Student: The target is an Ig-like C2-type domain of human myomesin-3: PYFERPLQWKVTEDCQVQLTCKVTNTKKETRFQWFFQRAEMPDGQYDPETGTGLLCIEELSKKDKGIYRAMVSDDRGEDDTILDLT

The starting nanobody, numbered sequentially like the target, is: EVQLQASGGGLVQAGGSLRLSCAASGRTSSILTSAWFRQAPGKEREFVTAIAGSGLLTSYTDSVKGRFTISRDNAKNTVYLEMNSLKPEDTAVYYCATDTTGTGYGPMDEDDYDYWGQGTQVTVSS

Tutor: All structures here are computed, and whether binding rises, falls or holds steady is predicted rather than measured.

Student: Take binder replacements A52S, M108L and D114N. A52 in CDR2 touches target W9; in CDR3, M108 touches target Q8 and D114 has no lasting partner. True or false: this mutant no longer binds as well as the starting design.

Tutor: False; it is predicted to bind about as well. S52 and L108 keep those partners, and L108 adds a backbone hydrogen bond to Q8, but binder L56 and L57 lose target L60. Gains and losses may cancel. The starting design remains the current lead.

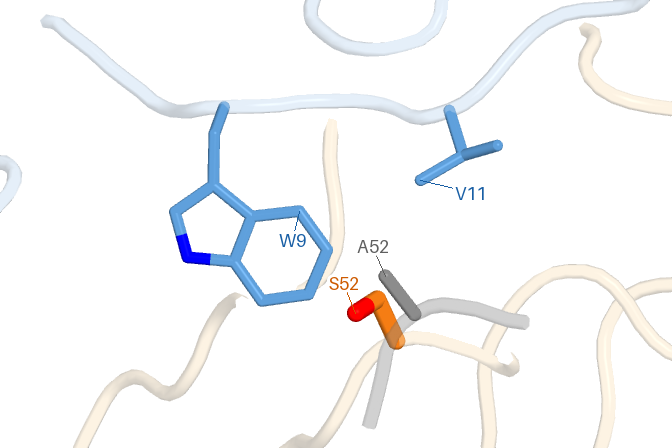
A52S near target W9 and V11, with the old side chain gray, the new one orange and target residues blue. Throughout, dashed lines are the polar contacts of just the one model drawn; the description keeps to bonds found in a majority of the models.

Student: Binder S59 in CDR2 touches and hydrogen-bonds to target W9, and D112 in CDR3 forms a salt bridge with target K10. Good or bad for binding: S59Y with D112W?

Tutor: Bad, by prediction. The mutant has no reliable modelled placement, so contacts cannot explain it. Either large ring might crowd the interface.

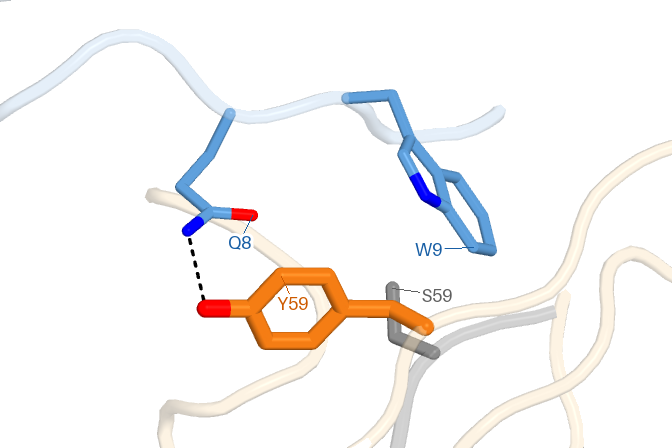
S59Y with target Q8 and W9.

Student: In CDR3, binder G104 grazes target K10. Y105 lies against target R5, Q8, T20 and C21, with hydrogen bonds to P6 and T20. True or false: G104A with Y105I makes a weaker binder.

Tutor: True, it is predicted to be weaker, and its position on the target becomes uncertain. Losing the broad aromatic ring is a plausible cause, though glycine's flexibility could also matter.

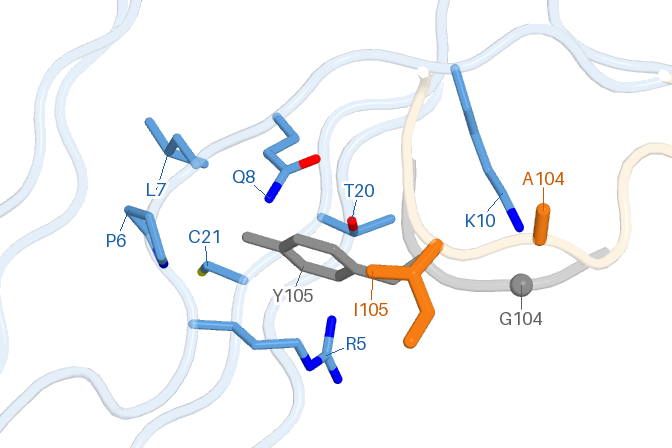
G104A and Y105I near target R5, Q8, K10 and T20.

Student: Binder L57 touches target W9, V17 and L60. Would L57F, with D112S at the salt bridge to target K10, make the binder better?

Tutor: Probably, yes, the predictions say. F57 keeps those partners and also reaches target D64, K65 and L85, while binder L56 gains target S61. S112 makes no lasting contact. Wider coverage of a largely hydrophobic patch may outweigh the lost bridge. This becomes the current lead.

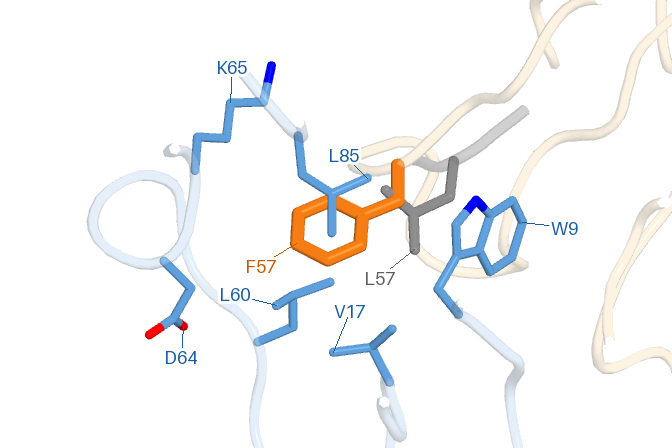
L57F among target W9, V17, L60, K65 and L85.

Student: Binder L56 touches target L60 and S61, and P107 in CDR3 touches target W9. Imagine the current lead with only L56M and P107W changed. How would affinity compare?

Tutor: Lower predicted affinity. W107 gains backbone hydrogen bonds to target Q8 and W9, but M56 keeps only L60, and binder F57 loses target K65. Those losses, or tryptophan's bulk, may outweigh the new bonds.

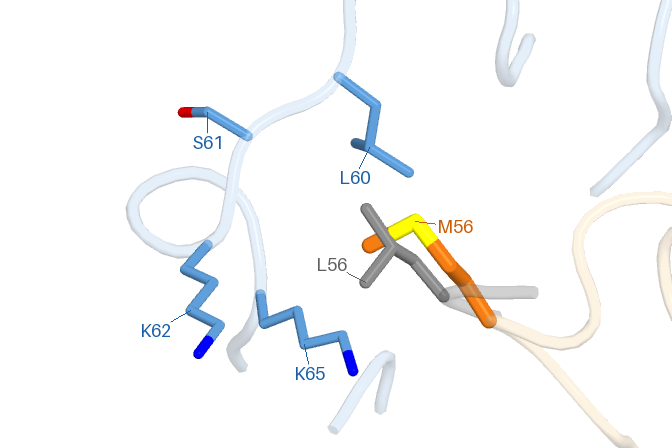
L56M beside target L60, S61, K62 and K65.

Student: Binder A50 in CDR2 rests against target W9, and L56 against L60 and S61. True or false: with A50Y and L56R, it no longer binds as well as the current lead.

Tutor: True; predicted binding is far worse, with no trustworthy bound arrangement. Tyrosine might crowd W9, or arginine might be repelled by target K62 and K65, but both are guesses.

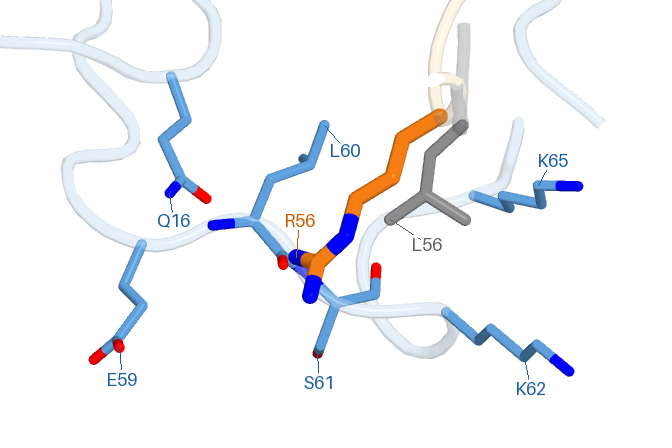
L56R, overlaid on the earlier design's pose, near target L60, K62 and K65.

Student: Back to binder L56, on target L60 and S61, and P107, on target W9. Good or bad: L56Y with P107V?

Tutor: Good, as modelled. Y56 touches L60. V107 touches target W9 and K10, bonds through its backbone to Q8, and pairs backbone to backbone with W9. Unlike proline, valine has a backbone NH to offer this target strand. Tryptophan did too, so valine's compact, strand-friendly shape may matter, as may Y56. Both replacements join the current lead.

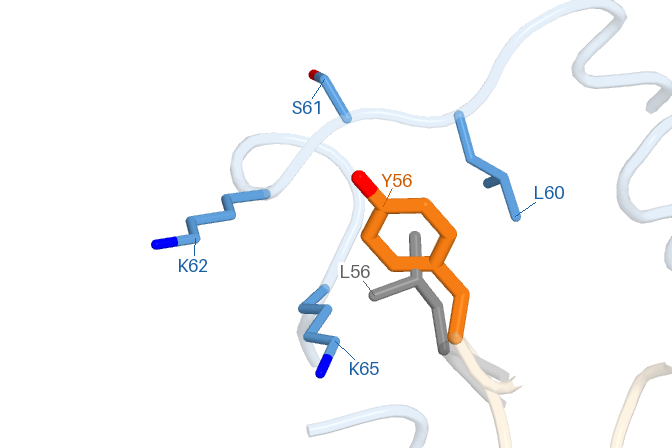
L56Y beside target L60, S61, K62 and K65.

Student: Binder Y56 touches target L60, Y105 hydrogen-bonds to the target backbone at R5, P6, T20 and C21, and D109 in CDR3 pairs with R5 and Q8. True or false: Y56W, Y105V and D109Y together weaken binding.

Tutor: True, it is expected to weaken. W56 reaches more of the target loop, but V105 keeps only R5 and a backbone bond to T20, and Y109 merely brushes the target. Losing the ring at 105 and the salt bridge to R5 probably costs more than W56 adds.

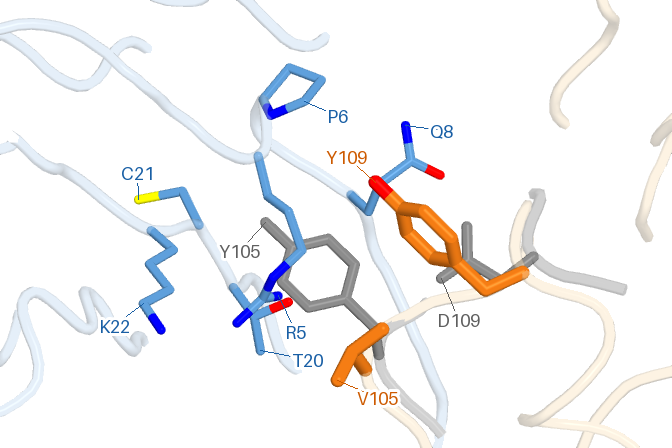
Y105V and D109Y near target R5, P6, Q8 and T20.

Student: Binder A52 touches target W9, Y56 touches L60, and G104's backbone bonds to K10. Would A52P, Y56W and G104S improve things?

Tutor: Probably not; the prediction looks worse. P52 and S104 keep their partners, and W56 adds target S61 and K65, while binder F57 loses K65. The contacts don't clearly explain the decline.

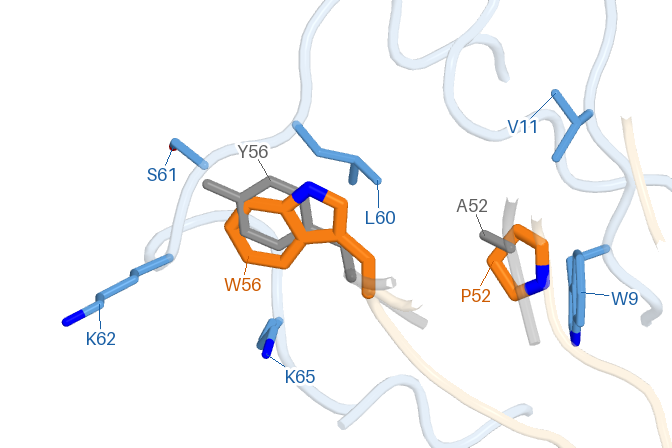
A52P and Y56W with target W9, V11, L60 and K65.

Student: Binder V107 bonds through its backbone to target Q8 and W9, M108 does so to Q8, and D114 has no steady partner. Imagine V107P, M108E and D114N. How would affinity compare?

Tutor: It is computed to be lower. P107 still touches W9, but those backbone bonds disappear and E108 only skims Q8. Binder Y105 also loses its bonds to target R5 and P6. This fits the idea that position 107 benefits from a free NH.

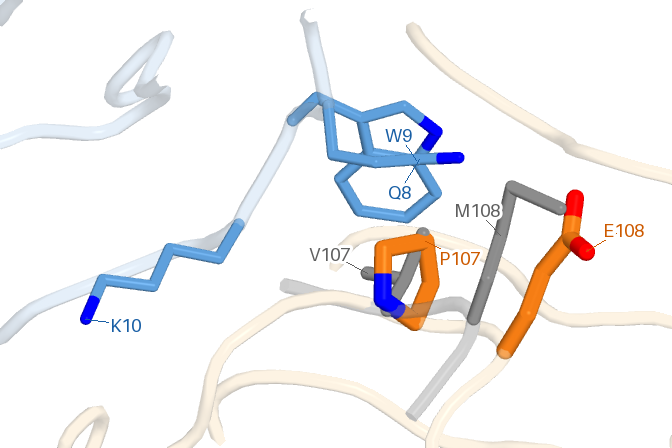
V107P and M108E along target Q8, W9 and K10.

Student: Binder L32 in CDR1 touches target V11 and T12, while G106 in CDR3 brushes Q8, W9 and K10. True or false: with L32F and G106Q, it no longer matches the current lead.

Tutor: True, and the predicted drop is large. F32 adds target E13, and Q106 touches Q8 and hydrogen-bonds to T20. However, binder Y105 loses target R5, and G102 loses its bond to K10. Q106 may compete with Y105 for room, or F32 may shift the binder.

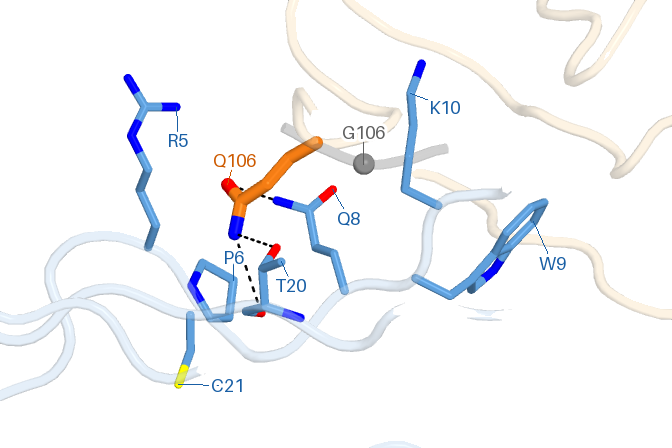
G106Q among target R5, P6, Q8 and T20.

Student: Binder F57 covers target W9, V17, L60, K65 and L85, and G106 lies lightly along Q8 to K10. Good or bad: F57Y with G106N?

Tutor: Bad, in the prediction. Y57 trades K65 for a bond to target D64's backbone. N106 touches Q8, while binder Y105 loses Q8 and its bonds to R5 and P6. Again, a side chain at 106 may disturb the neighboring tyrosine.

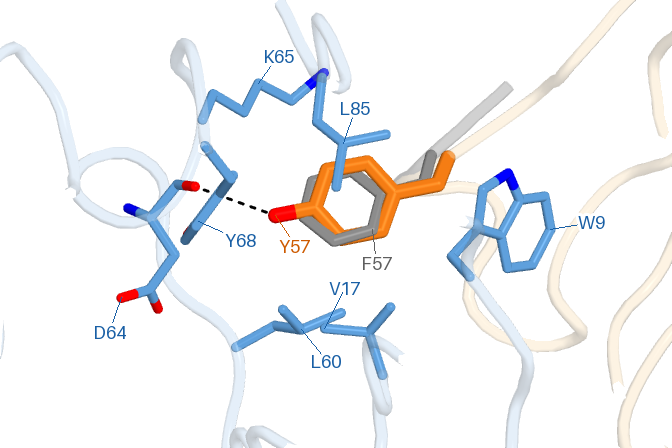
F57Y among target W9, V17, L60, D64 and L85.

Student: Again take binder L32, on target V11 and T12, and G106, close to Q8, W9 and K10. True or false: L32P with G106A makes a weaker binder.

Tutor: True, predicted binding is much weaker. No dependable complex emerges, so the cause is unclear. Proline might distort CDR1, or alanine might restrict CDR3.

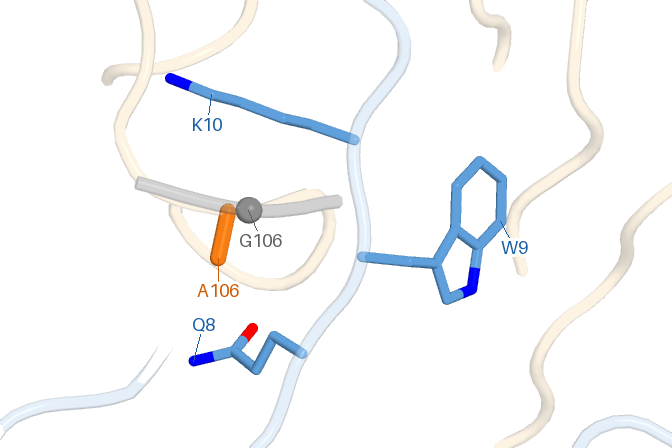
G106A beside target Q8, W9 and K10.

Student: In CDR2, binder I51 grazes target W9, Y56 touches L60, and F57 spans the patch around W9 and V17. Would I51P, Y56E and F57L make it better?

Tutor: Probably not; it is modelled as far worse. P51 still grazes W9, E56 trades L60 for a backbone bond to target K65, and L57 keeps only L60 and L85. Proline may distort the strand leading into CDR2, drawing L57 away from W9 and V17.

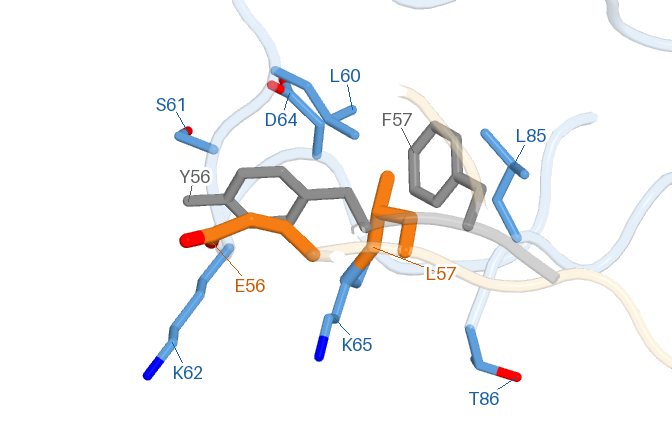
Y56E and F57L near target L60, K65 and L85.

Student: Binder F57 covers that same patch, Y105 bonds to the target backbone at R5, P6, T20 and C21, and G106 skims Q8 to K10. Imagine F57L, Y105F and G106Q together. How would affinity compare?

Tutor: Higher predicted affinity. L57 holds target W9, V17 and L85, and binder Y56 now bonds to target Q16's backbone. F105 stays against R5, T20 and C21, while Q106 hydrogen-bonds to R5, P6 and T20. Removing tyrosine's hydroxyl plausibly lets glutamine take over the polar partners, which could explain why G106Q fares differently beside Y105. No replacement is isolated here, and all three enter the current lead.

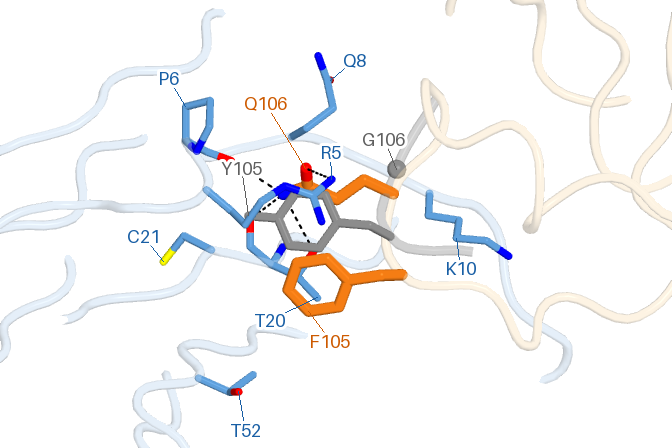
Y105F and G106Q among target R5, P6, Q8, T20 and C21.

Student: Binder S59 touches target W9, and F105 lies against R5, T20 and C21. True or false: with S59V and F105Y, it no longer binds as well.

Tutor: True, by a wide predicted margin. V59 still touches W9. Y105 now bonds to the target backbone at C21 and K22, and binder M108 loses target Q8. Tyrosine again seems a poor neighbor for Q106, although losing the polar group at 59 could also be responsible.

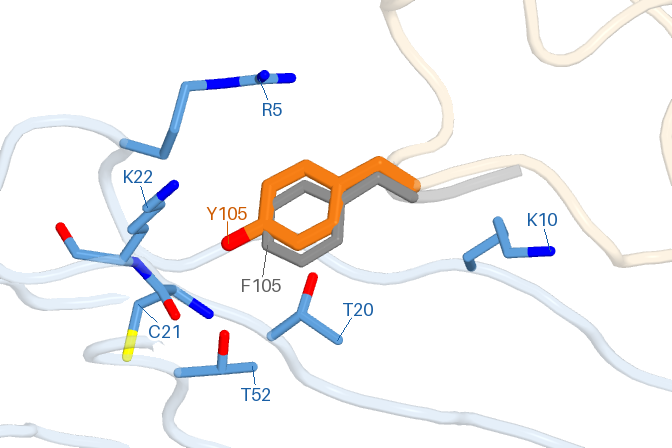
F105Y near target R5, T20, C21 and K22.

Student: Binder Y56 touches target Q16 and bonds to its backbone, and D109 forms a salt bridge with target R5. Good or bad: Y56F with D109F?

Tutor: Very bad, according to the prediction. F56 only brushes target K65, and F109 touches R5 without a complementary charge. Binder Q106 also loses its bond to R5, and V107 its backbone pairing with W9. The hydroxyl and the carboxylate may both help anchor the binder.

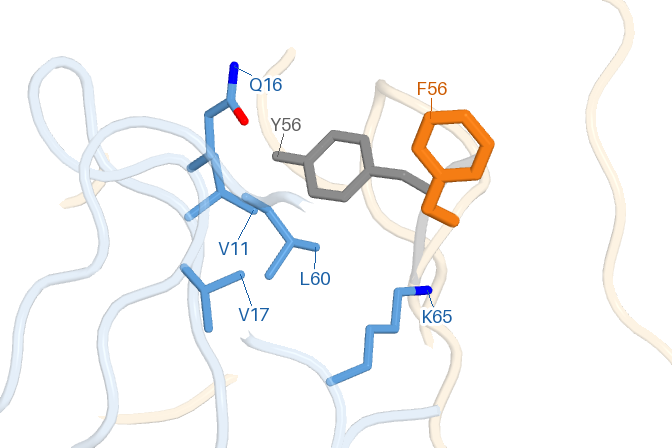
Y56F near target Q16, V17, L60 and K65.

Student: Binder S59 touches target W9, and D114 has no steady partner. True or false: S59E with D114N makes a weaker binder.

Tutor: False, it is predicted to be stronger. E59 touches target Q8 and W9 and hydrogen-bonds to W9, probably accepting from the indole NH. N114 still has no lasting contact, and D114N also appears in unchanged and worse mutants, so E59 is the likelier contributor. Both are kept.

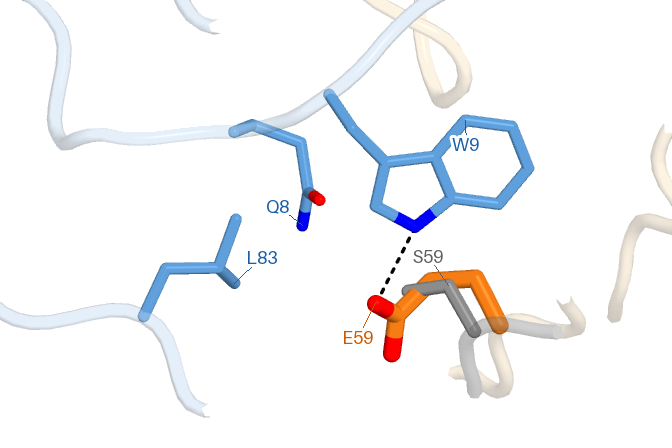
S59E with target Q8, W9 and L83.

Student: Which design is best overall?

Tutor: That last mutant, with far better predicted binding than the start. It carries L56Y, S59E, Y105F, G106Q, P107V, D112S and D114N, with position 57 back to leucine: EVQLQASGGGLVQAGGSLRLSCAASGRTSSILTSAWFRQAPGKEREFVTAIAGSGYLTEYTDSVKGRFTISRDNAKNTVYLEMNSLKPEDTAVYYCATDTTGTGFQVMDEDSYNYWGQGTQVTVSS

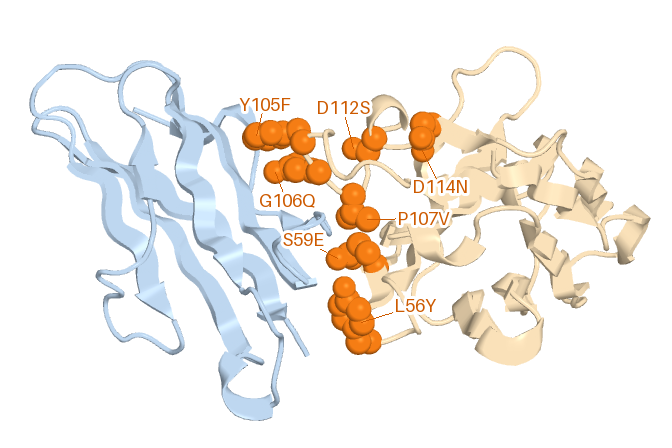
The final complex, with the target pale blue, the binder pale orange and side chains that differ from the start as orange spheres.

Student: What does this target want from a binder?

Tutor: The predictions favor surrounding target W9 with a small binder residue at 52, leucine or phenylalanine at 57, a hydrogen-bond acceptor such as E59, and a compact V107 whose backbone pairs with the strand. Around target R5, P6 and T20, they favor binder F105 together with Q106, plus a negative charge at 109. Binder Y56 bonds to target Q16, L32 covers V11 and T12, and G102's backbone holds K10, while the salt bridge from 112 appears dispensable.

They disfavor branched aliphatic residues at 105, tyrosine there alongside a side chain at 106, aromatics at 109, bulky rings at 50 or 59, and proline at 32, 51, 52 or 107. These warnings come from combined replacements, so each is tentative.